# A minibinder against a Shewanella death domain-containing protein

The starting design was a 64-residue minibinder, modelled with its first helix and first strand lying against a death domain-containing protein from Shewanella.

Starting binder: VSERIIKEFKEIAKEILEYYLRSGLDPNELRQLRRFKGPNGLVELRMRFYRENGKVKAVFEIRQ

Target, possibly one domain of the full protein: MNEIIFETSWGEKLCFSPLISKAIADKFDIESEEWQGLADMEFNSAASLVSRLGKRLPTSTELHELHLWLTKTSDRSWPIGVNAIWSSTKSRNGCHCSVLLFNANCDADNDSRHCFVSCVSTICAEA

All structures and binding outcomes here were computed predictions, not laboratory measurements.

On the binder's helix, E15, I16 and Y19 gathered around target F102. On its first strand, L33 rested on target W35 and paired backbones with target V82, while R35 formed a salt bridge with target D40 and paired backbones with target H114. Each trial edited the running best, initially this design. Residues below are the binder's unless marked as the target's.

## The helix, loop and first strand

Trial 1 made E8K/L25R/Q32M, and the binder was predicted to grip the target more tightly than the starting design did. E8 had lacked a stable partner, whereas K8 formed a salt bridge with target D107. R25 lay against target R76 as leucine had, despite their like charges, and position 32 still only grazed the target. The new charge pair was a plausible cause, though no edit was isolated. All three were carried forward.

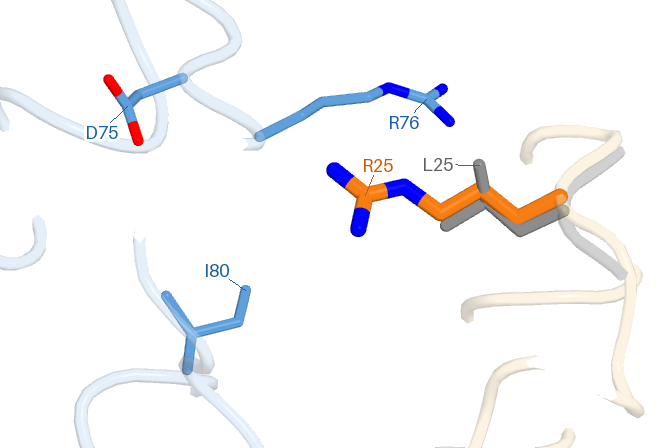
L25R, with the old side chain in gray, the new one in orange, and target D75, R76 and I80 in blue. In every panel, a dashed line is a polar contact in that particular model; the text goes by what most predictions agree on, which may be fewer bonds.

In trial 2, L33A/R46F was predicted to be strongly affinity-reducing and was discarded. A33 kept the backbone pairing with target V82 but no longer reached target W35. On the second strand, F46 lost the faint contact arginine had made with that same tryptophan. Together, the edits may have left its broad aromatic ring poorly covered.

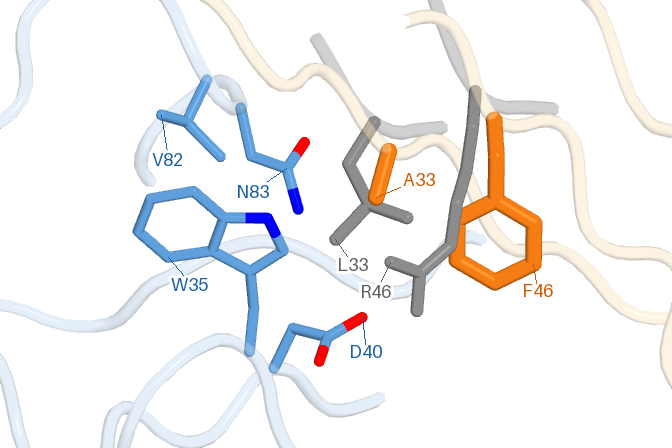
L33A/R46F, with target W35, D40, V82 and N83.

After R34K/R35Y/L42P in trial 3, the binder showed a large loss in predicted affinity relative to the running best, which stayed in place. R34 and R35 had formed salt bridges with target D109 and D40, respectively, and L42 had rested on target E33 and H114. The variant could not be placed reliably, so its contacts were unknown. Removing the charge at 35 could have hurt, as could putting proline, which lacks a backbone hydrogen-bond donor, into a strand.

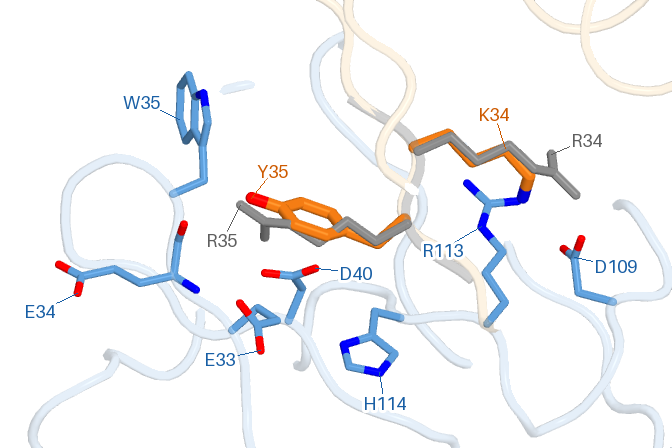
R35Y and R34K laid onto the earlier design's pose, with target E33, D40, D109, R113 and H114.

For the L33I/F36T variant in trial 4, computed affinity improved. I33 kept leucine's contacts and added packing against target V82 and N83. The smaller, polar T36 met target S112 as well as R113, and neighbouring K37 gained a backbone pairing with target S112. Both new residues are beta-branched, a shape that favors strands and may have steadied this edge. The pair joined the running best.

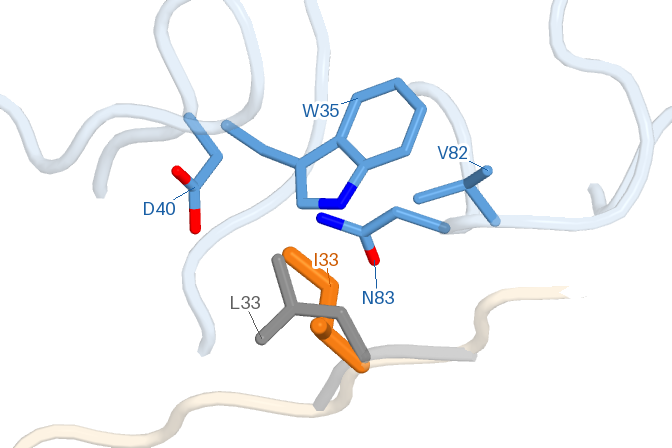
L33I, with target W35, D40, V82 and N83.

## Charge pairs across the interface

Predicted affinity after K8F/I12L in trial 5 stood far below that of the running best, and the edits were dropped. K8 had made a salt bridge with target D107 and a hydrogen bond with target N105, neither of which phenylalanine could supply. L12 lost isoleucine's light contact with target L100 and N105. Elsewhere, E15 lost its hydrogen bond to target N103 and I33 its packing on target V82, suggesting a wider shift.

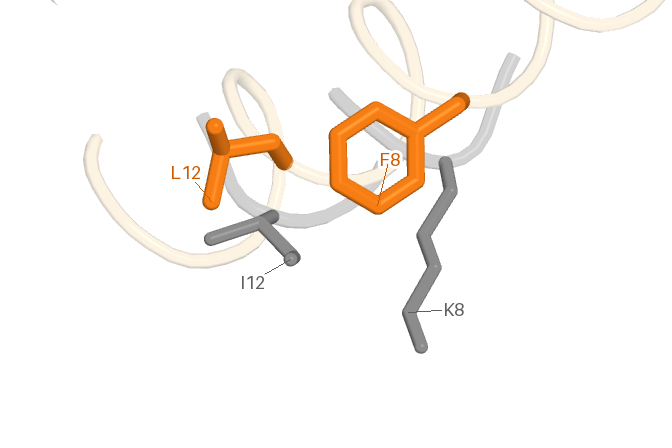
K8F/I12L, with the old binder laid onto the new pose and no target residue near enough to draw.

With E29R/L42H in trial 6, the binder was expected to hold the target far more loosely, so neither edit was kept. In the running best, E29 formed a salt bridge with target R76. R29, now sharing that residue's charge, found no lasting contact. H42 only brushed target E33, where leucine had packed against target E33 and H114. Either loss could have contributed.

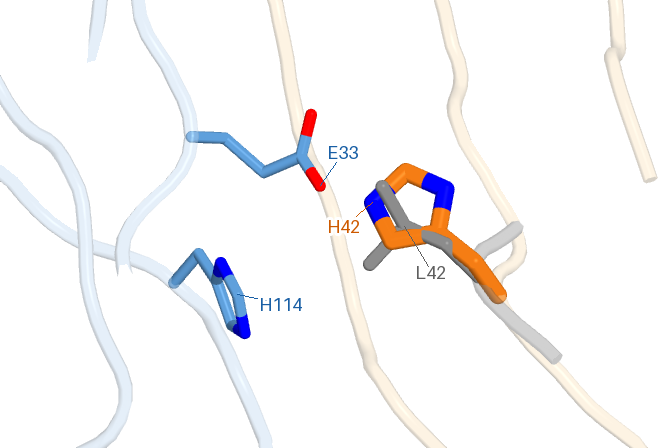
L42H, with target E33 and H114.

In trial 7, R35L/L42F was modelled as sharply affinity-reducing and was rejected. R35 had lain along target E33 and H114, hydrogen-bonded to the backbone of target E34 and paired with target D40, while L42 shared the first two partners. No dependable pose emerged for the variant. A reasonable inference is that leucine at 35 could not satisfy this acidic patch, although the bulkier F42 may also have interfered.

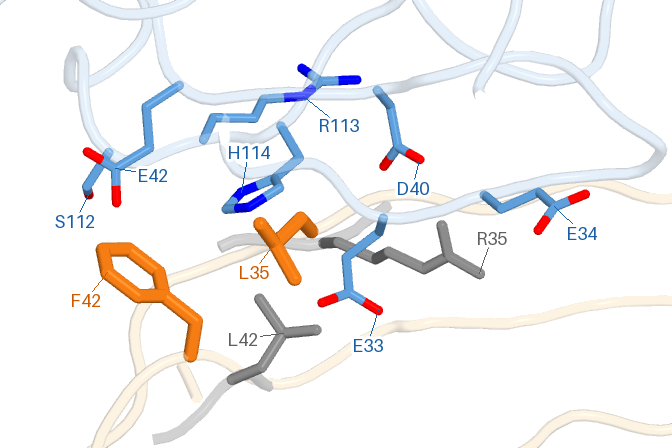
R35L/L42F laid onto the earlier design's pose, with target E33, E34, D40 and H114.

## The target loop around I80 and G81

After I16A/S23E in trial 8, the binder showed a predicted gain in affinity over the running best. I16 had touched target G81 and F102, while A16 touched only the latter. Y19 and Y20 now packed against target I80, and Y20 hydrogen-bonded to the backbone of target G81. The backbone of E23 bonded to target R76, where serine had made no stable contact. A smaller residue at 16 may have let the tyrosines settle in, outweighing the lost contacts of E15 with target N103 and I33's packing on target V82. Both edits were carried forward.

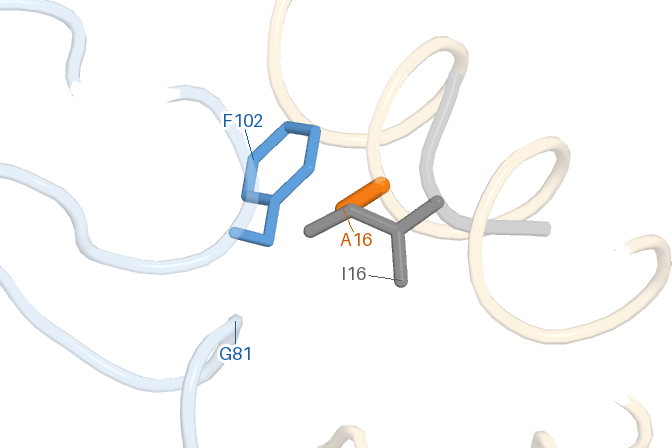
I16A, with target G81 and F102.

For E23L/L30I in trial 9, predicted affinity declined, and the variant was set aside. L23 lost the backbone bond to target R76, and I30 only skimmed target G81, where leucine had packed. Y20 and R25 also lost hydrogen bonds to this target loop. Contacts regained elsewhere, including the salt bridge from E29 to target R76, apparently did not compensate.

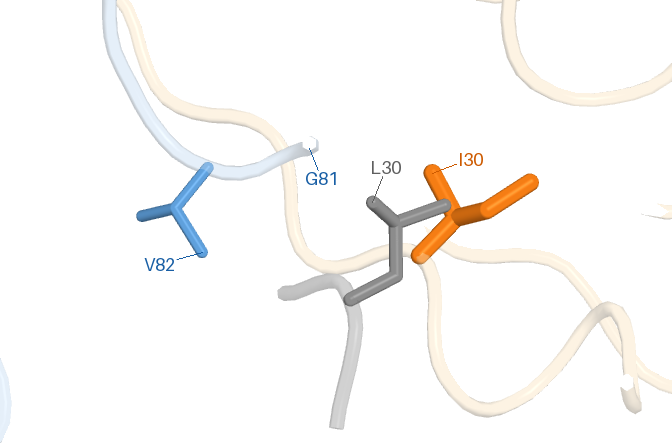
L30I, with target G81 and V82.

## The strands against target W35 and its acidic neighbours

Computed affinity after R34W/K37R/L42K in trial 10 stood about level with that of the running best, which was retained. W34 stayed against target R113 but gave up the salt bridge to target D109. R37 formed salt bridges with target E31 and E42 in place of the backbone pairing with target S112, and K42 added one with target E33. The changes may have cancelled, or the new pairs may have added little, as is common when water competes for charged groups.

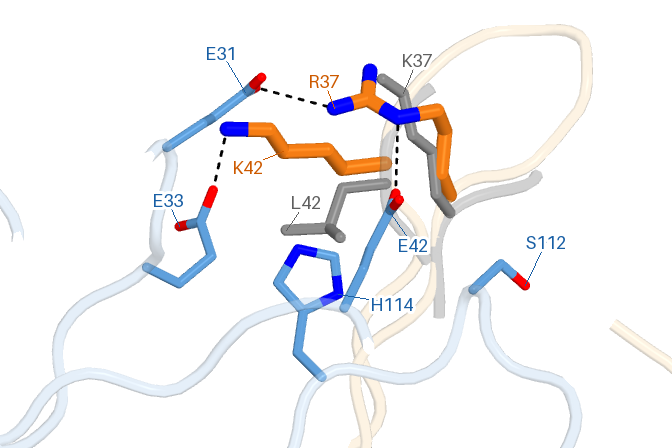
K37R and L42K, with target E31, E33, E42, S112 and H114.

Once R31H/I33Y/R34Y was made in trial 11, the modelled grip was looser than that of the running best, and the edits were dropped. Y33 reached further than isoleucine, touching target F116 and hydrogen-bonding to target D40 and N83. However, H31 lost arginine's packing and backbone bond with target W35, Y34 lost the salt bridge to target D109, and Y20 lost its bond to target G81. Richer contacts at one position did not ensure a better interface overall.

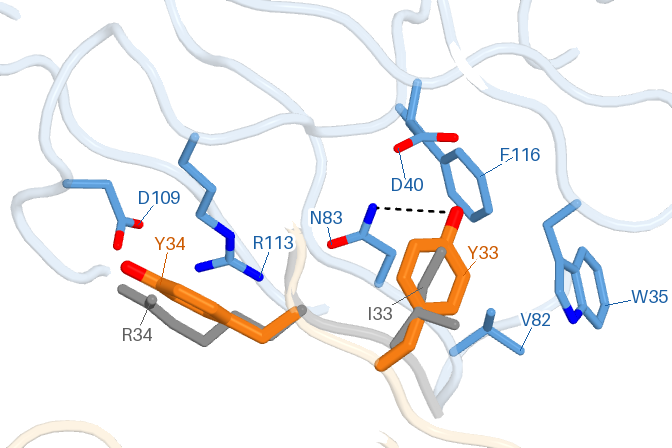
I33Y and R34Y, with target W35, D40, N83, D109, R113 and F116.

In trial 12, I33R/R35H/T36Q was predicted to reduce affinity greatly and was discarded. H35 still lay on target E33 and H114 but lost arginine's bonds to target E34 and D40. R33 took up a salt bridge with target D40, while Q36 left target S112 and R113. R31 and K37 lost backbone hydrogen bonds too, suggesting that the strand sat less well even with the acidic residue paired.

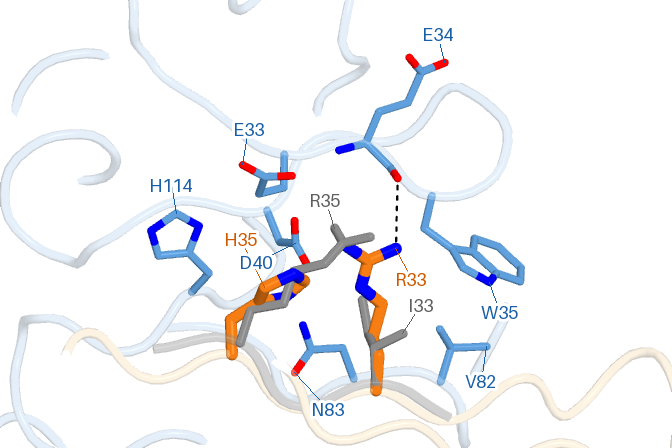
R35H and I33R, with target E33, E34, W35, D40 and H114.

After E29I/R34N in trial 13, predicted affinity was roughly at parity with the running best, which stayed unchanged. Position 29 only grazed target W35 and V82, before and after. N34 lost the salt bridge with target D109 but also removed a positive charge from beside target R113. That trade may explain why the arginine seemed dispensable.

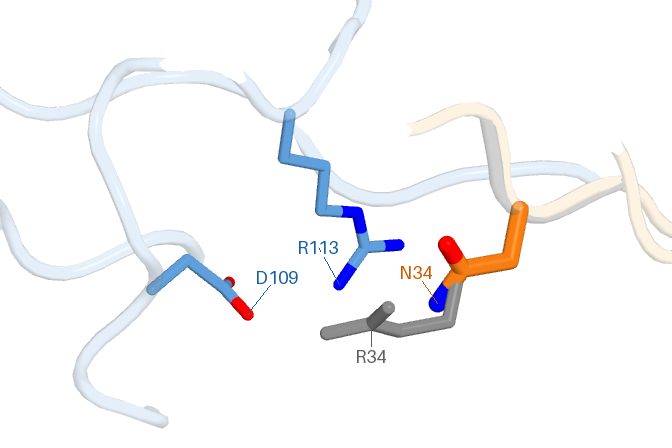
R34N, with target D109 and R113.

## The helix face around target F102

For K8D/I12T/A16I in trial 14, modelled affinity declined, and nothing was carried forward. D8 could not pair with the similarly charged target D107, and T12 remained marginal. I16 regained contact with target G81, while Y19 and Y20 came off target I80 and Y20 lost its hydrogen bond. This reversal of trial 8 supported the idea that bulk at 16 held the tyrosines away, although the lost salt bridge could also explain the decline.

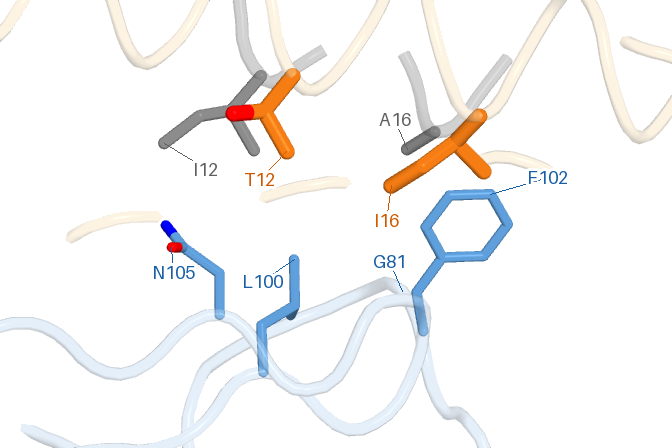
A16I and I12T, with target G81, L100, F102 and N105.

Expected affinity after A16W/G24Y in trial 15 fell far below that of the running best, and the pair was rejected. A16 had sat against target F102, and the backbone of G24 had bonded to target R76. The variant's placement was too uncertain to show contacts. Tryptophan may have overfilled the space beside the helix, and tyrosine may have hindered a turn that glycine allowed.

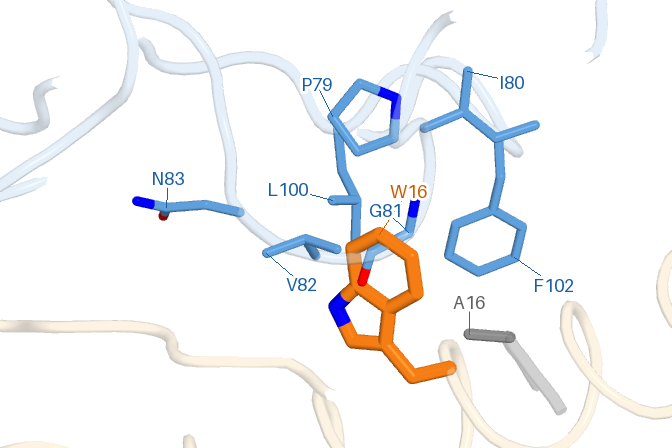
A16W laid onto the earlier design's pose, with target I80, G81, V82, L100 and F102.

With I12T/E15N in trial 16, the binder was predicted to grip about as tightly as the running best, which was kept. T12 brushed target L100 and F102 as isoleucine had, and N15 replaced glutamate against target F102. Neither the charge at 15 nor a fully hydrophobic residue at 12 appeared necessary, which also pointed to the other two edits as the trouble in trial 14.

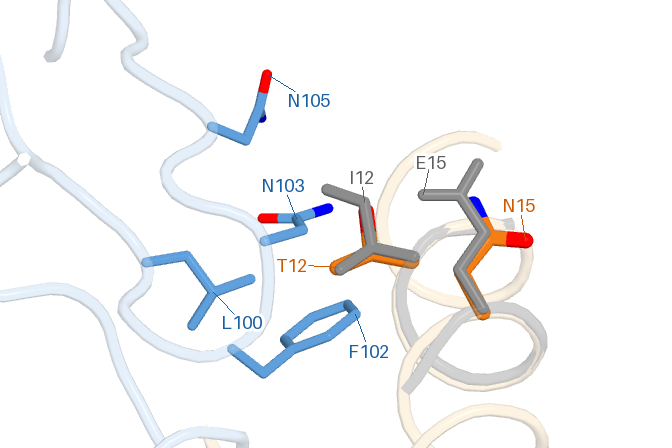
E15N and I12T, with target L100, F102, N103 and N105.

In trial 17, E15D/E29M/R34F was computed to be affinity-reducing and was not adopted. D15 still met target F102, M29 lost an already faint contact, and F34 stayed on target R113 without the salt bridge to target D109. Losing that bridge had been tolerated before, so the local contacts explained little. The hydrogen bonds lost by Y20, R25 and R31 may have mattered more.

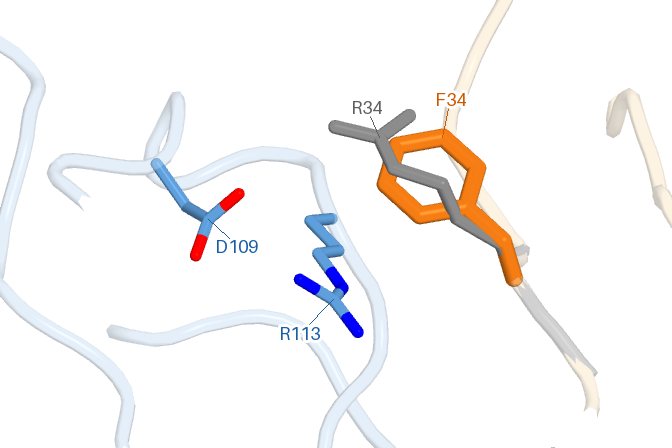
R34F, with target D109 and R113.

After K8F/Y19L in trial 18, the binder showed a loss in predicted affinity, and the edits were dropped. F8 merely grazed target D107, where lysine had formed a salt bridge. L19 kept target F102 but did not span to target I80 as the tyrosine had. New packing by I12 on target L100 and F102 apparently fell short of replacing these contacts.

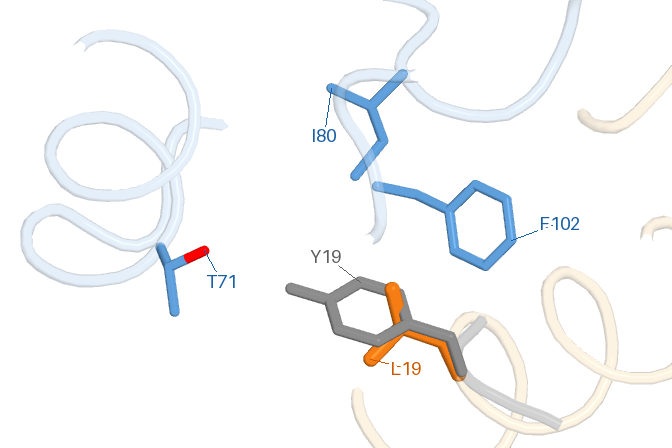
Y19L, with target T71, I80 and F102.

## The whole interface

The overall best was the design from trial 8, carrying E8K/I16A/S23E/L25R/Q32M/L33I/F36T. It was predicted to bind far better than the start, with a confidently modelled interface.

Final binder: VSERIIKKFKEIAKEALEYYLREGRDPNELRMIRRTKGPNGLVELRMRFYRENGKVKAVFEIRQ

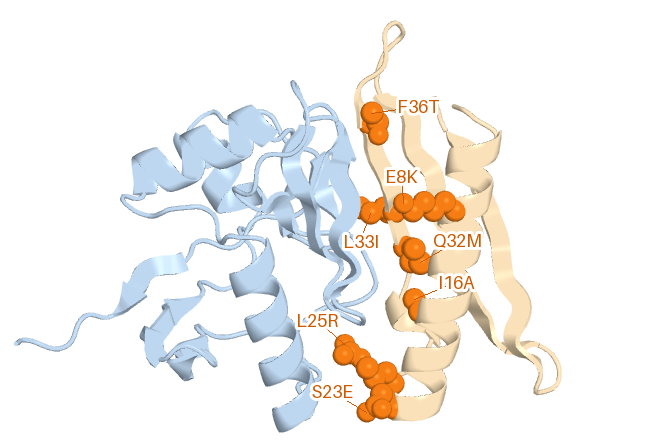
The final complex, with the target in pale blue, the binder in pale orange and side chains that differ from the start as orange spheres.

Because edits came in groups, the preferences at single positions remained inferences. On the helix, the predictions favored a positive residue at 8 facing target D107, a small one at 16 against target F102, and tyrosines at 19 and 20 over target I80. They also favored keeping E23, G24 and R25, which hydrogen-bonded around target R76. On the first strand, they favored isoleucine at 33 against target W35, arginine at 35 reaching target D40, and a compact threonine at 36, with backbone pairing to target V82, S112 and H114.

Positions 12, 15, 29, 34, 37 and 42 each tolerated some change without a predicted gain. The predictions argued against removing the positive charge at 8, adding bulk at 16 or 24, shrinking 33 to alanine, replacing R35, or putting proline or an aromatic ring at 42.